# Reading a nanobody interface, one mutation at a time

The target is a DUF2958 domain-containing protein.

Target sequence: MWNTPTPEQLATIPRLYETEHIPMKDKIVHFHFFIGGCDWFVVEFDGVDTFFGFAILHGDLRNAEWGYASLNELKSIKAKGYLEIDCDFYWKPRPAWQVELICKAQGWPFTTMNNSQKGENQWHTLPN

Starting nanobody, numbered sequentially rather than by an antibody scheme: QVQLVESGGGLVQAGGSLRLSCAASGFTFSRSLMAWFRRAPGKEREFVAYILVVNGRSEYTDSVKGRFTISRDHAKNTVSLQMNSLRPEDTAVYYCAKPSYTGSGYSYYWGQGTRVTVSA

Folding the sequences together gives this model.
Amino acid sequence: MWNTPTPEQLATIPRLYETEHIPMKDKIVHFHFFIGGCDWFVVEFDGVDTFFGFAILHGDLRNAEWGYASLNELKSIKAKGYLEIDCDFYWKPRPAWQVELICKAQGWPFTTMNNSQKGENQWHTLPN
Amino acid sequence: QVQLVESGGGLVQAGGSLRLSCAASGFTFSRSLMAWFRRAPGKEREFVAYILVVNGRSEYTDSVKGRFTISRDHAKNTVSLQMNSLRPEDTAVYYCAKPSYTGSGYSYYWGQGTRVTVSA
Repeated sequence: MWNTPTPEQLATIPRLYETEHIPMKDKIVHFHFFIGGCDWFVVEFDGVDTFFGFAILHGDLRNAEWGYASLNELKSIKAKGYLEIDCDFYWKPRPAWQVELICKAQGWPFTTMNNSQKGENQWHTLPN
Repeated sequence: QVQLVESGGGLVQAGGSLRLSCAASGFTFSRSLMAWFRRAPGKEREFVAYILVVNGRSEYTDSVKGRFTISRDHAKNTVSLQMNSLRPEDTAVYYCAKPSYTGSGYSYYWGQGTRVTVSA
């Protein structure tokens, strides 16, 4: 079930520019939502409307990019038949380097932990 | 390829006005933060103003508040800086800038700059 995030969940997101000194791959993605076949991964939010995050429009990884968007503007796209924003209800905040779609679009290494042997050799992971 | 081209600089007397423009291409303008920076003689580059193209939200460094206005034109992919009540201390090379999101820290793509000289 997809739904709108609560005010409490929204309040935990850093305000605009609060993460500007954090490398892109280490920024925490607090929410993932869908609208009209597009994915948005949110890292900063001004508390009311404007957010900064990573956009993948219609699965186009080649043109996916970081940027600013207006929640109200996105919700007003009625003529395209996609009227609702669906939040990924089970999303757990994690750094961008742990988000497979972001890594694919950005050309960053992405590996799941190949953990047939714990404690000795592990897949290299990106720093937090 | 990101390209930023500034124009509109010149010589003006104190109290006068100038309008700078920045033509932008090579990226999705509507989702961008666009900024102006300036470098005065013998000083480091300093922030002047930014605008979020999506909604026009803007902020200014304290020394220019009330005198400078940043704006954008979606149709022309341009950002402008209207500079009023100019002072000699506004003398600088002004740069249009766009954040780069490909590094480990923040950085900017820069234009070549446009020179503004404010005479007493």

Every structure and every effect on binding described here comes from computation, and none has been measured in an experiment.

## 1. Can asparagine stand in for threonine at position 28?

T28N changes a residue in the binder's first binding loop, CDR1, where threonine forms a hydrogen bond with the target's E65. The variant ranks far worse than the starting design, which remains the current lead.

The prediction no longer places the nanobody reliably, so there are no new contacts to read. Asparagine can also donate hydrogen bonds, but its different reach and lack of threonine's branch near the backbone may fit this spot poorly.

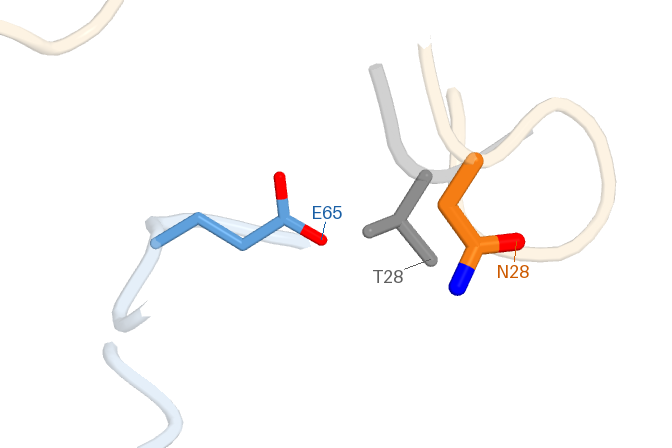
T28N beside target E65, with the old side chain in gray, the new one in orange and the target in blue. Dashes in these pictures mark polar contacts in a single prediction; the discussion ignores those that don't recur across predictions.

## 2. What happens when isoleucine replaces the tyrosine at 101?

Y101I alters the binder's CDR3, where tyrosine rests against a hydrophobic patch formed by target M24, F52 and W66. It ranks far worse than the current lead and is dropped.

No dependable binding arrangement emerges. Isoleucine is hydrophobic too, but it is shorter and has no flat ring, so it probably cannot cover this largely aromatic surface as tyrosine does.

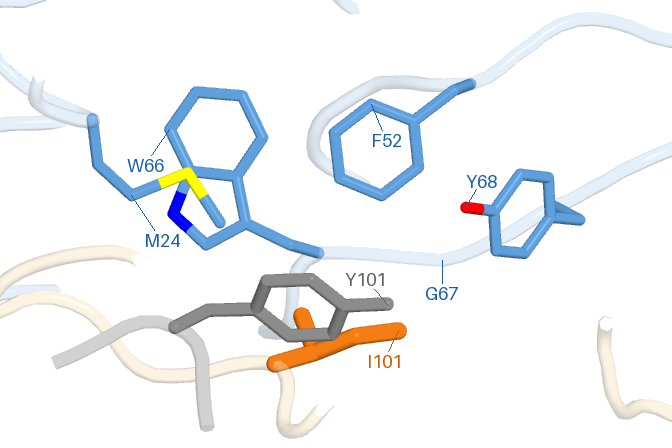
Y101I with target M24, F52, W66, G67 and Y68.

## 3. Does position 55 need a side chain?

N55G removes the binder's CDR2 side chain that hydrogen bonds to target T50. The result ranks far worse, so asparagine stays.

The variant's position on the target is uncertain. Glycine cannot supply the amide's hydrogen bond, and it also makes a loop more flexible. Either could contribute, and this mutation does not separate them.

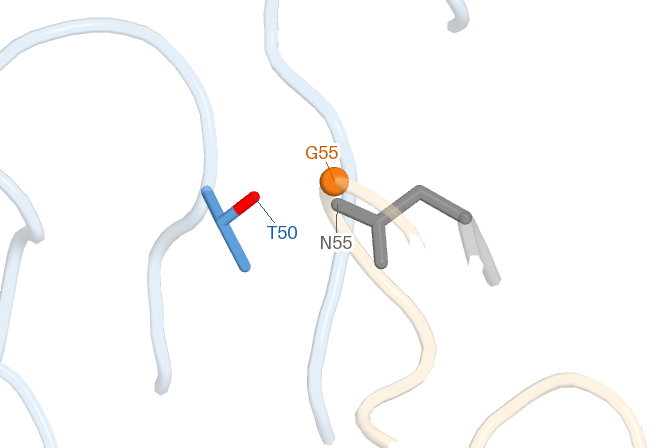
N55G near target T50, with the variant laid onto the earlier design's pose.

## 4. How does a smaller, polar residue fare at 106?

Y106N replaces a tyrosine in the binder's CDR3 that lies against target E20 and H21. This variant ranks better and becomes the current lead, so N106 is carried forward.

The asparagine only grazes E20, while over in CDR1 the backbone of binder T28 gains a hydrogen bond to target E65. Perhaps a bulky ring beside this polar target loop hinders the way the nanobody settles, though the contacts alone do not establish the cause.

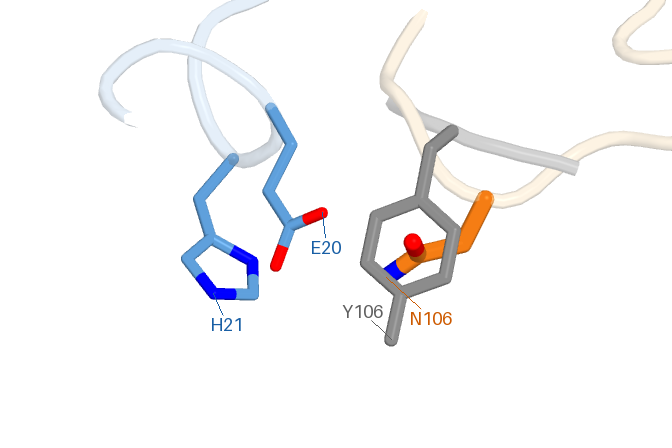
Y106N beside target E20 and H21.

## 5. What does a negative charge do at 104?

S104D puts aspartate into the binder's CDR3, where serine sits against target P23. It ranks about the same as the current lead, which keeps its serine.

The aspartate makes no consistent contact with the target, and the backbone hydrogen bond from binder T28 to target E65 disappears. Since the ranking hardly moves, neither that bond nor the contact with P23 seems decisive. This is also a reason for caution in crediting the bond for the gain from Y106N.

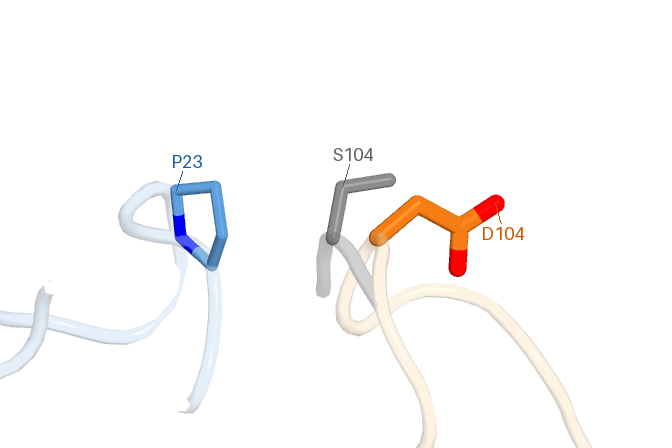
S104D next to target P23.

## 6. Does the hydroxyl of Y101 matter?

Y101F keeps the binder's aromatic ring against target M24, F52 and W66 and removes only its hydroxyl. The variant ranks far worse and is set aside.

Phenylalanine still meets those residues and also touches target Y68, but the nanobody shifts. Binder N106 gains a hydrogen bond to the backbone of target E20, and binder T28 loses its backbone bond to target E65. The hydroxyl may help set the ring's position, although it has no identified hydrogen bond partner on the target. The contacts do not explain so large a drop.

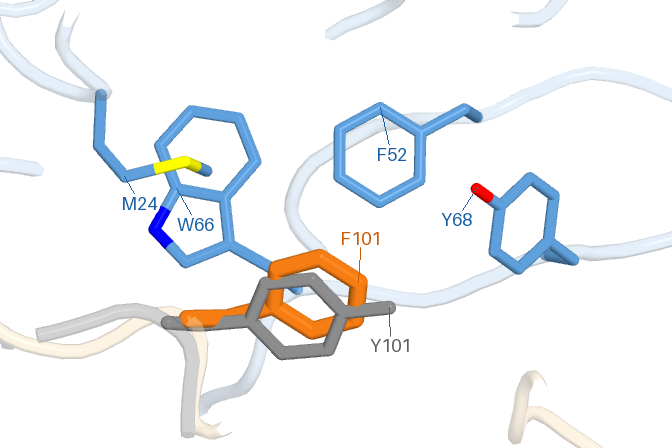
Y101F among target M24, F52, W66 and Y68, with the old binder laid onto the new pose.

## 7. Can lysine take the place of Y101?

Y101K offers a long, flexible side chain with a positive tip where the binder's tyrosine meets target M24, F52 and W66. Against the current lead it ranks far worse, and it is not kept.

The modelled complex is too uncertain to interpret. A likely problem is that lysine gives up the ring's broad face while bringing a charge into nonpolar surroundings, where shedding water is costly.

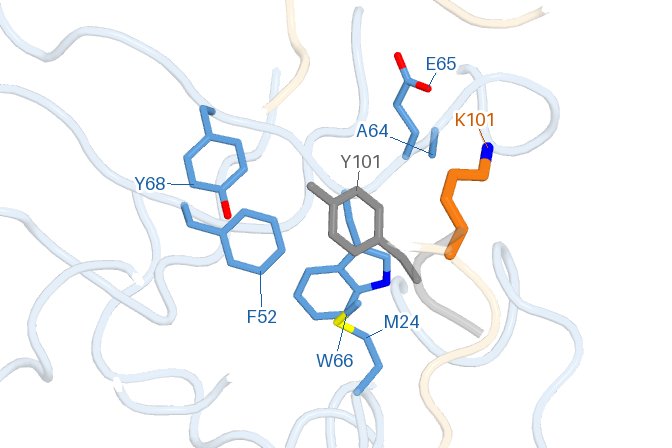
Y101K with target M24, F52, A64, E65, W66 and Y68.

## 8. What about methionine at 101?

Y101M puts a flexible, uncharged side chain in place of the binder's tyrosine, against the same target M24, F52 and W66. This ranks far worse too, leaving the current lead unchanged.

Again the prediction settles on no clear placement. Methionine often suits aromatic neighbors, so the result suggests that this patch calls for a particular shape as well as hydrophobic character.

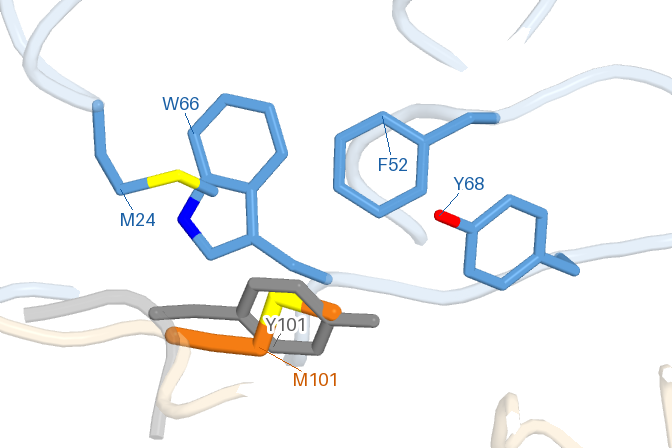
Y101M alongside target M24, F52, W66 and Y68.

## 9. How does a larger ring fare at 101?

Y101W swaps the binder's tyrosine for tryptophan, presenting more aromatic surface to target M24, F52 and W66. The variant ranks far worse, and tyrosine is retained.

There is no trustworthy complex to inspect, but the fused rings may be too bulky or put their polar group in an unsuitable place. With isoleucine, phenylalanine, lysine and methionine also falling well short, the site appears to prefer tyrosine's combination of size, ring and hydroxyl.

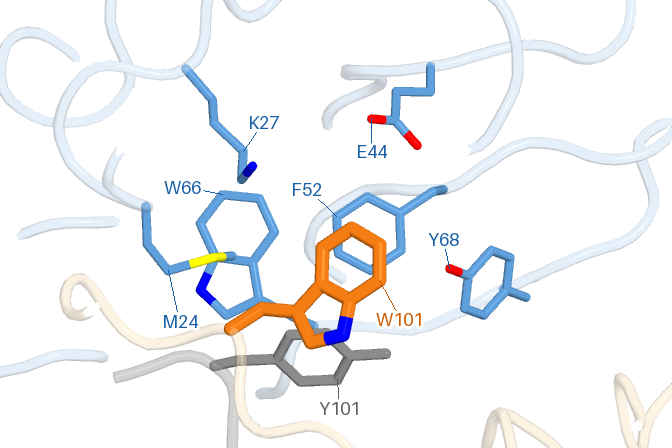
Y101W laid onto the earlier design's pose, with target M24, K27, E44, F52, W66 and Y68.

## 10. What follows from reversing the charge at 31?

R31D changes a well-connected residue in the binder's CDR1. In the current lead, this arginine lies against target W40, G67 and Y68, forms a salt bridge with E65, and shares a backbone-to-backbone hydrogen bond with Y68. With aspartate the design ranks far worse, so the mutation is discarded.

The nanobody has no well-defined position in this prediction. Aspartate is probably too short and polar to replace the packing of arginine's long stem, and its negative charge may be repelled by target E65.

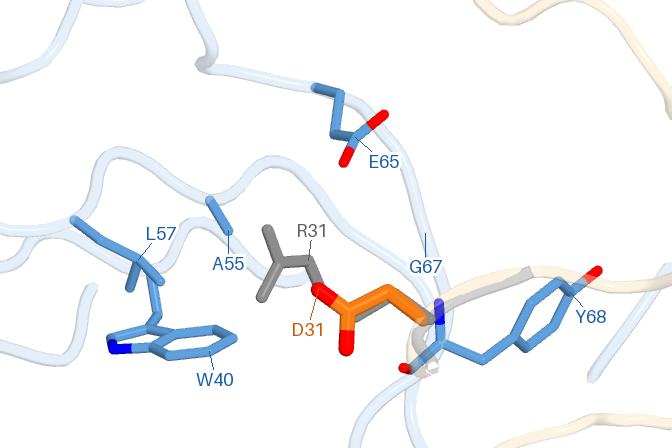
R31D laid onto the earlier design's pose, near target W40, A55, L57, E65, G67 and Y68.

## 11. Is there room for tyrosine at 32?

S32Y enlarges a serine in the binder's CDR1 that only brushes target Y68. It ranks far worse than the current lead, and the serine stays.

No reliable contacts can be assigned to the tyrosine. Its ring may crowd the interface or distort CDR1, since a residue that makes little contact with the target does not necessarily have empty space around it.

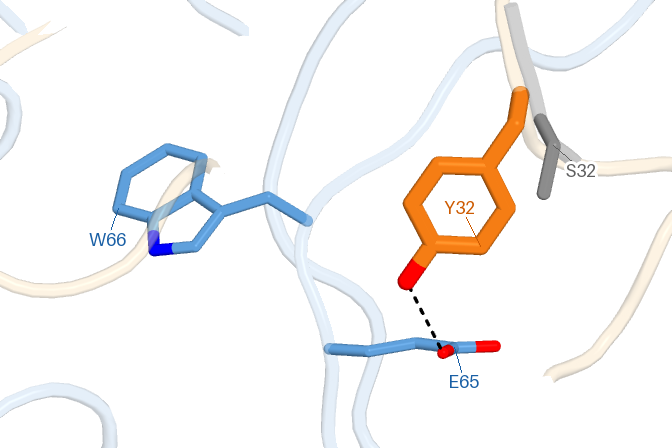
S32Y with target E65 and W66.

## 12. Can threonine do the job of valine at 54?

V54T trades a methyl group for a hydroxyl in the binder's CDR2, where valine nestles against target Y68 and A69. Despite the similar shape, the variant ranks far worse and is not carried forward.

The prediction leaves the binding arrangement unresolved. Because the size barely changes, polarity is the likelier cause: a hydroxyl pressed against these nonpolar surfaces could lose its water without finding a new partner.

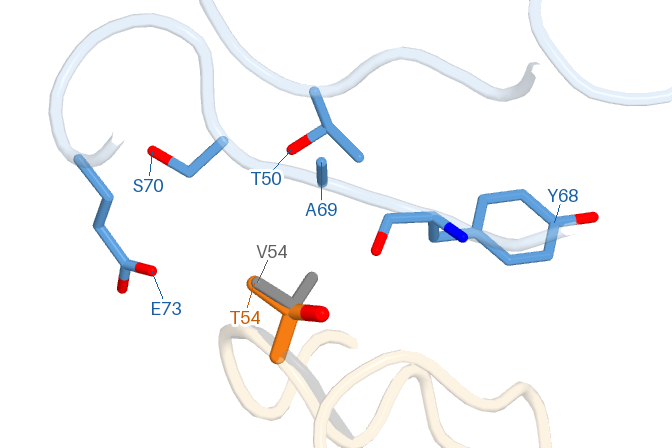
V54T laid onto the earlier design's pose, beside target T50, Y68, A69, S70 and E73.

## 13. How does a positive charge fare at 28?

T28R places arginine where the binder's threonine hydrogen bonds to target E65 through both side chain and backbone. This one ranks worse, so the current lead keeps T28.

Arginine forms a salt bridge with E65 in place of those hydrogen bonds. A long, flexible side chain may hold the loop less precisely than compact threonine. Together with T28N, this suggests that geometry matters here beyond simply offering E65 a partner.

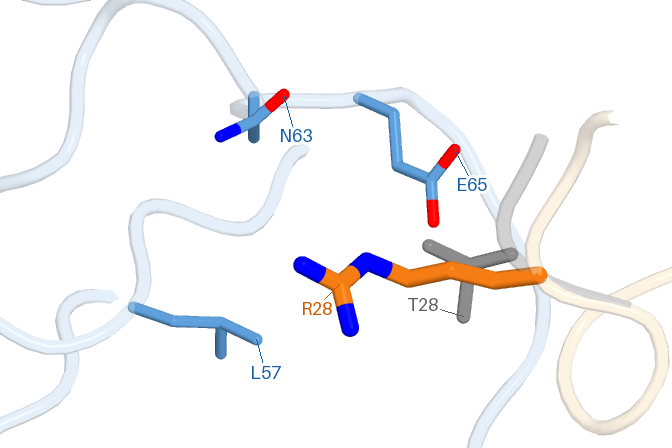
T28R near target L57, N63 and E65.

## 14. What does a long, neutral side chain do at 31?

R31M removes the charge that pairs binder R31 with target E65, at a position that also touches target W40, G67 and Y68. The variant ranks far better and takes over as the current lead, with M31 joining N106.

Methionine keeps the backbone hydrogen bond to target Y68 and the packing against W40 and G67. It gains contact with target A55, while the salt bridge and the packing against Y68 are lost. The site seems mainly hydrophobic, so arginine's charge may cost more to bury than its salt bridge repays. That reading also fits the poor showing of short, charged aspartate.

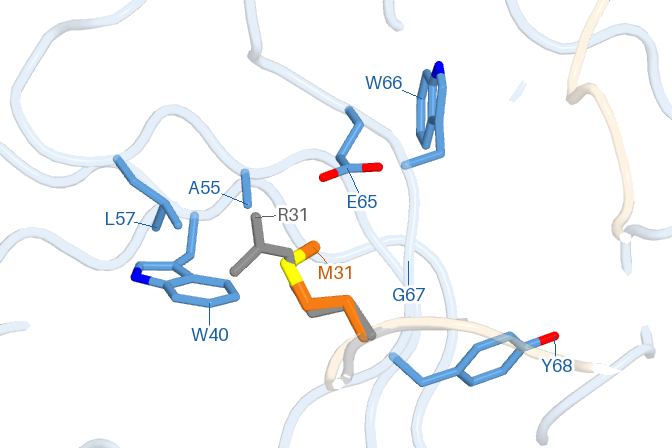
R31M among target W40, A55, L57, E65, W66, G67 and Y68.

## 15. Does an aromatic residue suit position 55?

N55Y replaces the binder's CDR2 asparagine, which hydrogen bonds to target T50, with tyrosine. Compared with the current lead it ranks far worse, and it is rejected.

The variant cannot be placed on the target with any certainty. Tyrosine's hydroxyl sits much farther from the backbone than asparagine's amide, so it may overshoot T50 while the ring crowds its neighbors. Alongside N55G, this points to a preference for a compact polar side chain.

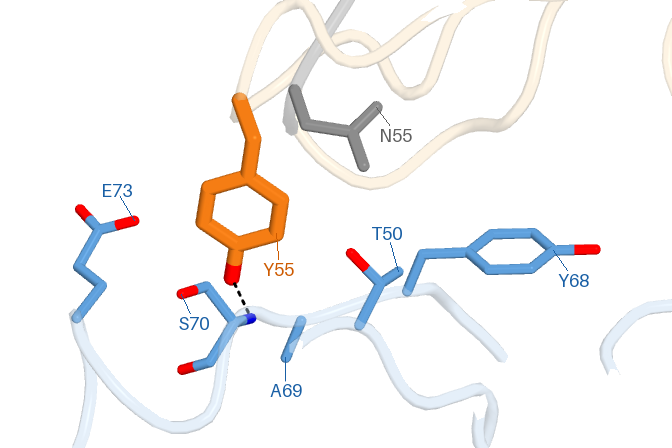
N55Y with target T50, Y68, A69, S70 and E73.

## What does this target want from a binder?

The best design overall carries Y106N and R31M. It ranks far better than the start, and its interface is predicted with confidence.

Final sequence: QVQLVESGGGLVQAGGSLRLSCAASGFTFSMSLMAWFRRAPGKEREFVAYILVVNGRSEYTDSVKGRFTISRDHAKNTVSLQMNSLRPEDTAVYYCAKPSYTGSGNSYYWGQGTRVTVSA

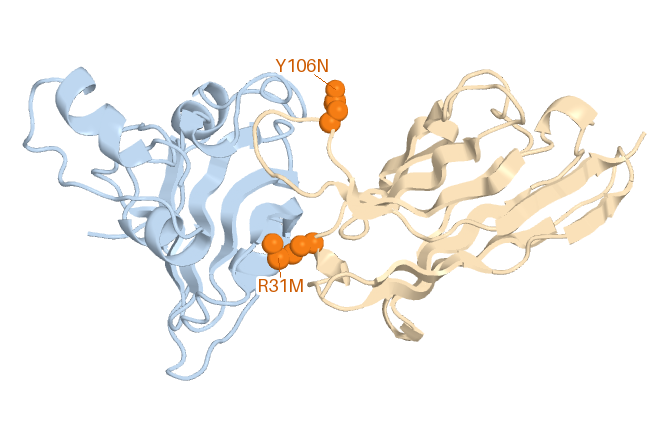
The whole final complex, with the target in pale blue, the binder in pale orange and the changed side chains, M31 and N106, as orange spheres.

In CDR1, the predictions favor a long, uncharged side chain at binder position 31, where methionine lies against target W40, A55 and G67 and its backbone bonds to Y68. They also favor threonine at 28 as the partner for target E65, and a small residue at 32.

In CDR2, they favor nonpolar V54 against target Y68, A69 and S70, and compact N55 bonded to target T50. In CDR3, tyrosine at 101 far outranks every replacement tried against target M24, F52 and W66. Binder position 104 accepts serine or aspartate, and 106 does better with asparagine than with tyrosine.

Other modelled contacts complete the interface, though no variant tests them. Binder L33 and L52 rest against target Y68, binder Y50 and R57 meet target Y17, with Y50 forming a hydrogen bond, and binder G103 pairs its backbone with that of target M24.

The predictions argue against charge at 31, bulk at 32, polarity at 54, a missing or oversized side chain at 55, and even close substitutes at 28 and 101. Overall, they favor well-fitted hydrophobic contacts and short hydrogen-bonding side chains over salt bridges to target E65.